# Reading a minibinder interface on a Mut7-C RNase domain protein

The target is a bacterial Mut7-C RNase domain-containing protein. Its site is largely helical, with strand and loop contributions, and mixes aromatic, aliphatic and charged side chains.

Target sequence: MNSKSEICFAAEPTLGKLAKWLRILGFDTSYDPVVSTKKNMDSGRKNRILLTRTERVRDGKLLQECIFITSNNPFEQLRQVIDTLGIIYTDTHPFSRCIRCNIRIQPVDKGSVRGSVPDFIWQTRDIFQICGRCRRIFWPGSHTQRSHDIIMRLFDRYDNR

Starting minibinder, 92 residues: LSKDMIELMKALIKEYISFYEKKGGITPDKFVKLAEDLFYEFVFQRGGYFPDDDFSVEEAKKAYFSLLRKDVKDYPELASFAESEAMKKALQ

Predicted starting complex, target first:
Amino acid sequence: MNSKSEICFAAEPTLGKLAKWLRILGFDTSYDPVVSTKKNMDSGRKNRILLTRTERVRDGKLLQECIFITSNNPFEQLRQVIDTLGIIYTDTHPFSRCIRCNIRIQPVDKGSVRGSVPDFIWQTRDIFQICGRCRRIFWPGSHTQRSHDIIMRLFDRYDNR
Amino acid sequence: LSKDMIELMKALIKEYISFYEKKGGITPDKFVKLAEDLFYEFVFQRGGYFPDDDFSVEEAKKAYFSLLRKDVKDYPELASFAESEAMKKALQ
């Protein structure tokens, strides 16, 4: 793997919030609570790291492509994943992916989304993106800028150093 | 609700109020309805990502409208909206 930004995950049904957070950070994260773990792992014909709360053994041996998630807190779960894999902030692409559909969002013409977003947003924003599957519309704003600060705290392991 | 979620709400609310105060002509009912639409897009845009996992959408909505009601009082042309029936209903 040449870039940690290309890491793909599969999350077990109990890890839905962790899966959403990884998608927020731009990682391809397969999650479907109604399909088997094997099918979830094989989704999109990608090599995926399994995020699990159950030790996975076969013939007395742990599966190599697993992270055993220990905390019940999603922020701590996400921190465990990034620490285990040595992911740094520049490996992430925050807000680049639809958290529902797990696909990259794409630019969309502002004129075409009039009436499909809150009027205040349409009148004050110039750049819009859309999920091609669920059609949800996304835009940048002060909340995305401040959310970057929250995400940076996730990666900042160093006080005054 | 986390401090960071509250600060994001405050920034959004200030921008919202300033826009409609400048634009003028909005009714209390429409002001509150559009603020509610903005709240749901705020919470669910990009999955409503916040570090604090223990909030409920219902509690977050009440915090949002409490902040909105407080801040709108600082804008004379909109201040009466704080006591409108639409605002009271949104806080229930």
């Amino acid at each position: 793997m040449n870039s940690k930004s290309e890491i793909c995950f599969a999350a077990e049904p109990t890890l839905g919030k962790l899966a959403k957070w990884l998608r927020i950070l731009g990682f391809d994260t397969s999650y479907d609570p109604v399909v088997s773990t094997k099918k979830n792992m094989d989704s999109g014909r990608k090599n995926r790291i399994l995020l699990t709360r159950t030790e996975r053994v076969r013939d007395g041996k742990l599966l190599q492509e697993c992270i055993f998630i220990t905390s019940n807190n999603p922020f701590e779960q996400l921190r465990q994943v990034i620490d285990t894999l040595g992911i740094i902030y520049t490996d992430t692409h925050p807000f680049s992916r639809c958290i529902r559909c797990n696909i990259r969002i794409q630019p969309v013409d502002k004129g075409s989304v009039r009436g499909s977003v809150p009027d205040f947003i349409w009148q004050t924003r110039d750049i819009f993106q859309i999920c091609g599957r669920c059609r949800r519309i996304f835009w940048p704003g002060s909340h995305t800028q401040r959310s970057h600060d929250i995400i940076m705290r996730l990666f900042d392991r160093y006080d005054n150093r | 609700l986390s401090k960071d979620m509250i600060e994001l709400m405050k920034a959004l609310i200030k921008e919202y109020i300033s826009f409609y105060e400048k634009k003028g002509g909005i009714t209390p009912d429409k002001f509150v309805k559009l603020a509610e639409d903005l709240f749901y897009e705020f919470v669910f845009q990009r999955g409503g990502y916040f570090p604090d996992d223990d909030f409920s959408v219902e509690e977050a909505k009440k915090a949002y409208f409490s902040l909105l009601r407080k801040d709108v009082k600082d804008y004379p042309e909109l201040a009466s909206f704080a006591e409108s029936e639409a605002m009271k209903k949104a806080l229930q």

All structures and outcomes here come from computational prediction, with no laboratory measurement. Each variant is compared with the template, the best design so far, and mutations always refer to the binder.

## The two contact helices

What follows from F19L in helix 1? Predicted affinity is far lower. F19 rests against target F120, Q123 and T124, whereas the leucine variant cannot be placed reliably, suggesting that this patch needs the broad aromatic ring.

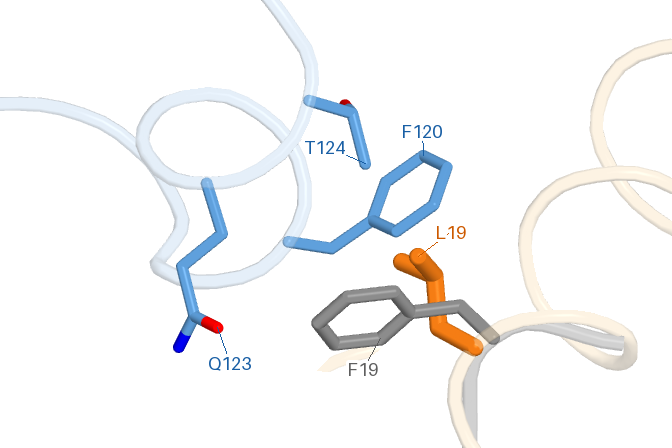
F19L overlaid on the template's pose beside target F120, Q123 and T124, with the old side chain gray, the new orange and target residues blue. Throughout, dashed lines are the polar contacts of just the one model drawn; the discussion ignores those that don't recur across predictions.

How does F44E in helix 2 fare? The modelled interface improves, and E44 joins the template. Phenylalanine only grazes target R136, while glutamate forms salt bridges with target R100 and R136, so complementary charge probably explains the gain.

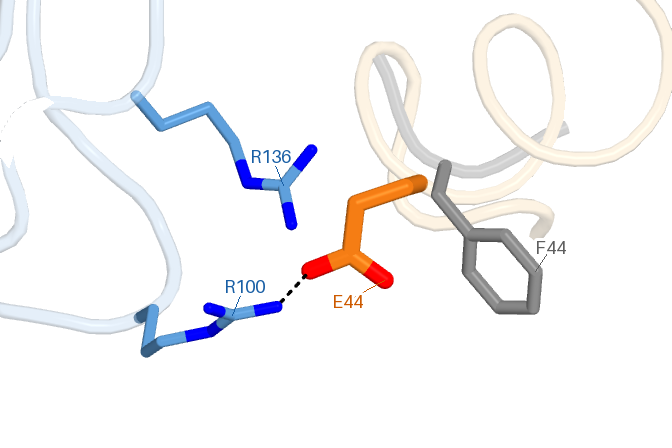
F44E with target R100 and R136.

What does L34N do in the same helix? Predicted binding is about the same, and the template stays. Neither side chain touches the target consistently, which may explain the tolerance.

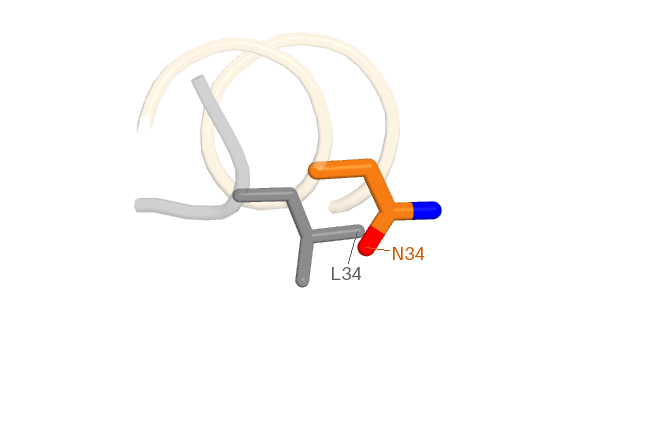
L34N, with no target residue near enough to draw.

What happens when D4E lengthens an acid in helix 1? Predicted affinity hardly moves, so D4 remains. Both acids lie against target I150, and glutamate gives up a salt bridge to target R153, which apparently contributes little.

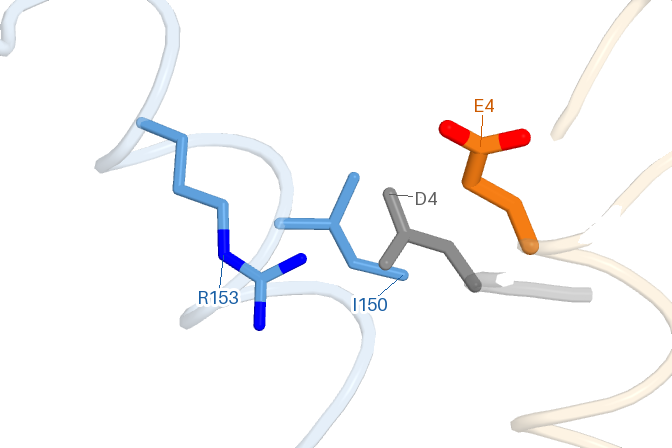
D4E with target I150 and R153.

What comes of combining L8E in helix 1 with L34N and G48D in helix 2? The variant is predicted to bind better, and all three mutations carry forward. D48 forms a salt bridge with target R136, where glycine had no lasting contact. Of leucine's target partners H143, R146 and I150, E8 keeps only the oppositely charged R146. The binder also shifts, and its Q45 gains a hydrogen bond to target H143. N34 still makes no stable contact and is neutral alone, so the acids are likelier contributors, though neither is isolated.

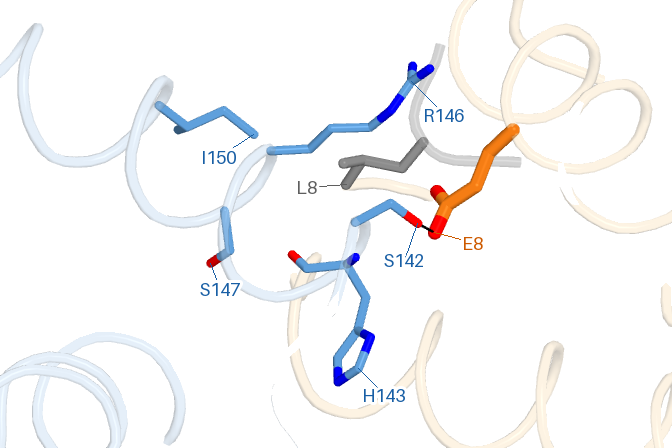
L8E with target S142, H143, R146, S147 and I150.

How does reversing a charge with E8R play out? It is predicted to weaken binding and is dropped. Arginine still lies against target R146 and adds a hydrogen bond to the backbone of target S142, but repulsion between the arginines plausibly outweighs this.

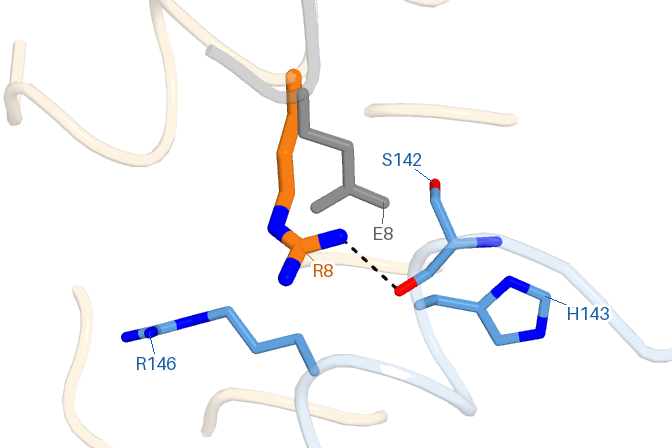
E8R with target S142, H143 and R146.

What if helix 1 takes D4P, E15H and F19G together? The calculation strongly disfavors them and finds no dependable bound arrangement. In the template, D4 merely brushes target R146, but E15 pairs with target R125 and joins F19 against target F120. Losing the ring echoes F19L, although the lost charge or a helix loosened by proline and glycine could also matter.

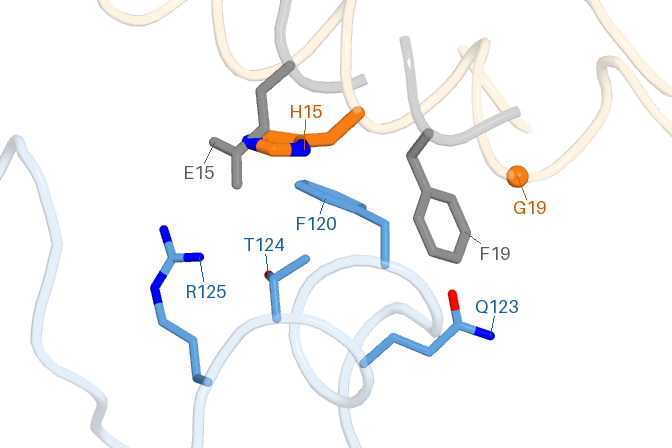
E15H and F19G with target F120, Q123, T124 and R125.

Where do L12E and Y16I in helix 1, plus Q45T in helix 2, lead? The modelled interface deteriorates, and the template stands. Position 12 loses a marginal contact with target F120, which I16 still touches as tyrosine did. T45 hydrogen-bonds to target R136 instead of H143 and no longer reaches target W139, while binder F50 leaves target S147 and I150. Glutamine's length may matter, but the mutations cannot be separated.

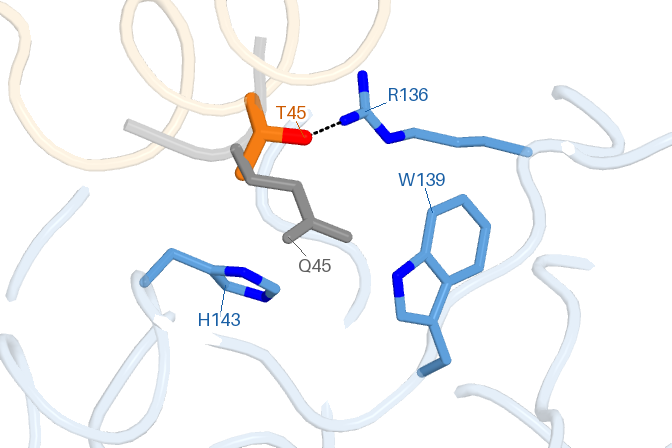
Q45T with target R136, W139 and H143.

## The end of helix 2, the loop and the helical face

What does adding a methyl group through G47A do to helix 2? Predicted affinity is far higher, and A47 enters the template. Both residues make the same backbone hydrogen bond to target K20, so the local contacts do not explain the gain. Replacing flexible glycine may steady the backbone.

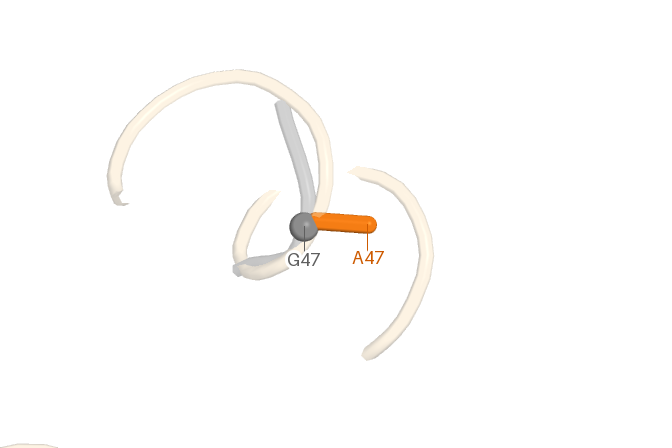
G47A, with no target residue close enough to show.

How do E15D and F19M in helix 1 fare alongside D54Y in the loop? This variant is predicted to bind much worse and is set aside. The shorter D15 keeps target F120 but loses the salt bridge to R125, and M19 retains target F120 and Q123 without T124. Y54 trades a salt bridge with target K17 for a hydrogen bond and packing. Any of these losses could contribute.

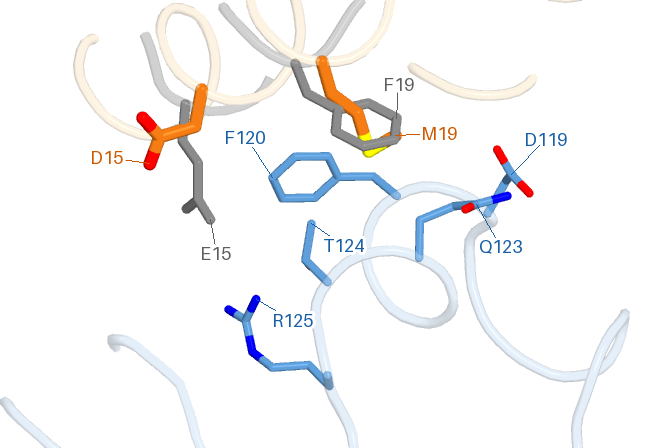
F19M and E15D with target D119, F120, Q123, T124 and R125.

What about the bulkier A47V? The modelled interface is essentially as good, and alanine stays. The backbone hydrogen bond to target K20 persists, consistent with either side chain restraining the backbone more than glycine does.

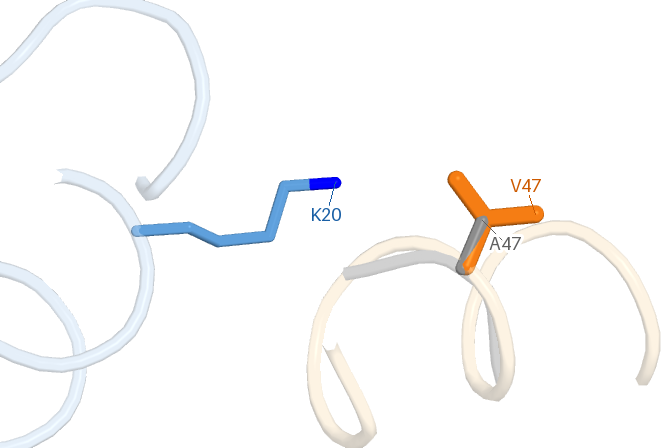
A47V with target K20.

What is the effect of D52Y in the loop? It is predicted to weaken binding greatly, so D52 is kept. Both residues sit against target W21 and P74, but only aspartate hydrogen-bonds to W21 and the backbone of target F75. A compact carboxylate seems to fit these donors in a way tyrosine cannot.

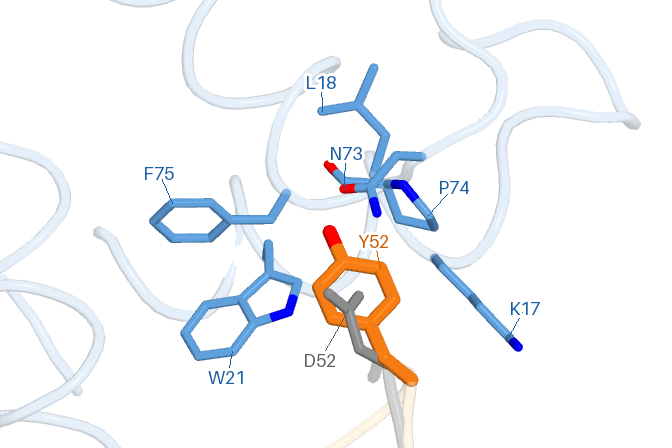
D52Y with target residues including W21, P74 and F75.

What results from E15N and K23Y in helix 1 with Y49D in helix 2? The modelled interface deteriorates sharply, leaving the template in place. N15 loses the salt bridge to target R125, and Y23 the hydrogen bond to target Q123. Y49 nestles against target F95, I99 and H143, whereas D49 hydrogen-bonds to target H143, T144 and S147. Those bonds may be poor compensation for hydrophobic burial, though the cost could be shared among the mutations.

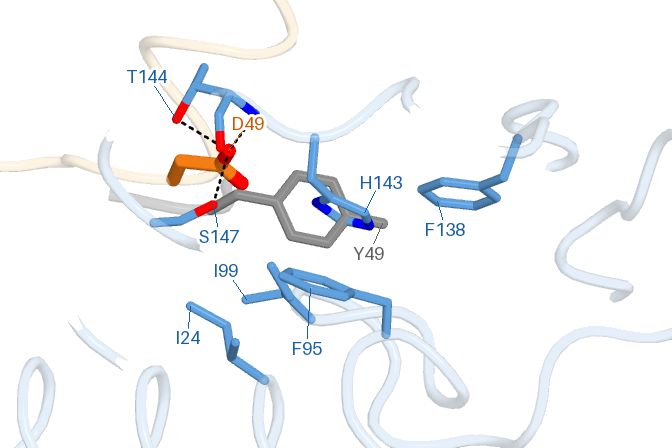
Y49D with target residues including F95, I99, H143, T144 and S147.

How does D4N in helix 1 combine with D37S and L38Y in helix 2? Predicted affinity is much lower, and none is adopted. N4 gives up the salt bridge that D4 makes with target R146 in this template, and S37 only skims target P118, where aspartate sat closely. Y38 touches target F120 and I121 just as leucine does. Lost charge or added bulk might be responsible.

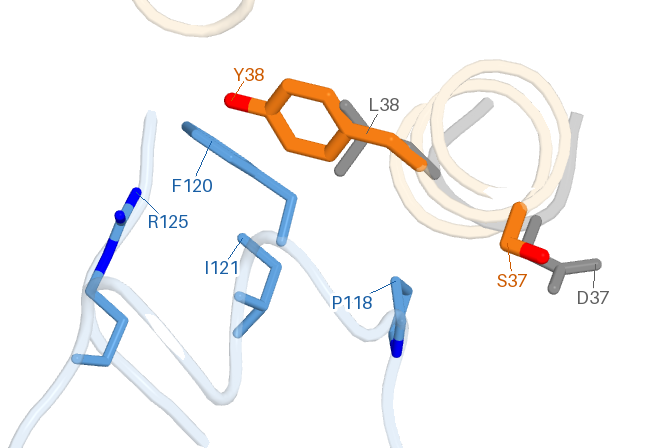
L38Y and D37S with target P118, F120, I121 and R125.

What do Y16M and Y20L in helix 1 bring, together with P51A in the loop? They are heavily disfavored by the calculation. M16 keeps contact with target F120, but L20 cannot make tyrosine's hydrogen bond to target D119. Proline fits against target K17, K20, W21 and I24, while alanine reaches only K17. Binder D52 also loses target W21, hinting that proline positions the loop, although its role is not isolated.

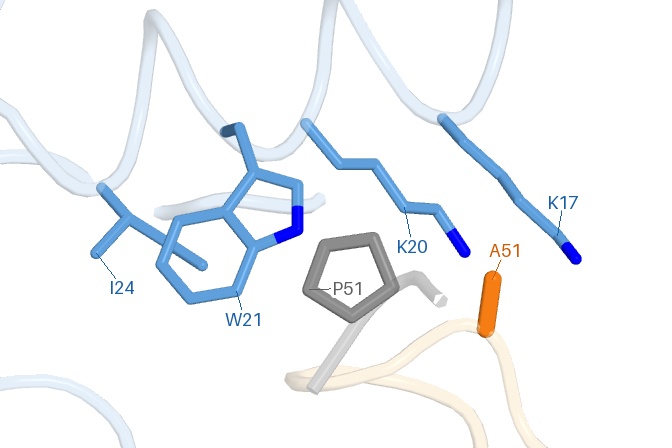
P51A with target K17, K20, W21 and I24.

## The whole interface

The best design carries L8E, L34N, F44E, G47A and G48D. Its interface is modelled with confidence, and it is predicted to bind far better than the start.

Final sequence: LSKDMIEEMKALIKEYISFYEKKGGITPDKFVKNAEDLFYEFVEQRADYFPDDDFSVEEAKKAYFSLLRKDVKDYPELASFAESEAMKKALQ

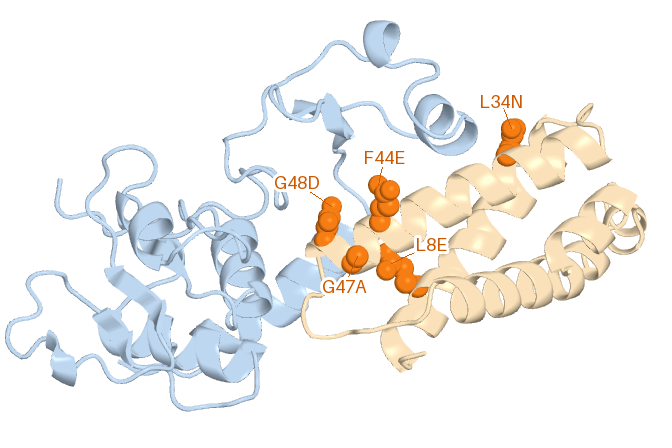
The final complex, with the target pale blue, the binder pale orange and side chains that differ from the start as orange spheres.

The predictions favor a binder that meets the target's arginines with acids. The clearest case is E44 near target R136, with support from combined mutations for D48 near R136, E8 near R146 and E15 near R125. They also favor aromatic F19 against target F120, Q123 and T124, compact D52 bonding to target W21 and F75, and alanine or valine at binder position 47. Less directly, they support binder L38, Y49 and P51 on hydrophobic patches and Q45 at target H143. Binder positions 4 and 34 tolerate the single mutations tried.

The calculation argues against arginine at binder position 8, leucine at 19, glycine at 47 and tyrosine at 52, and against combinations that strip away both salt bridges and hydrophobic packing.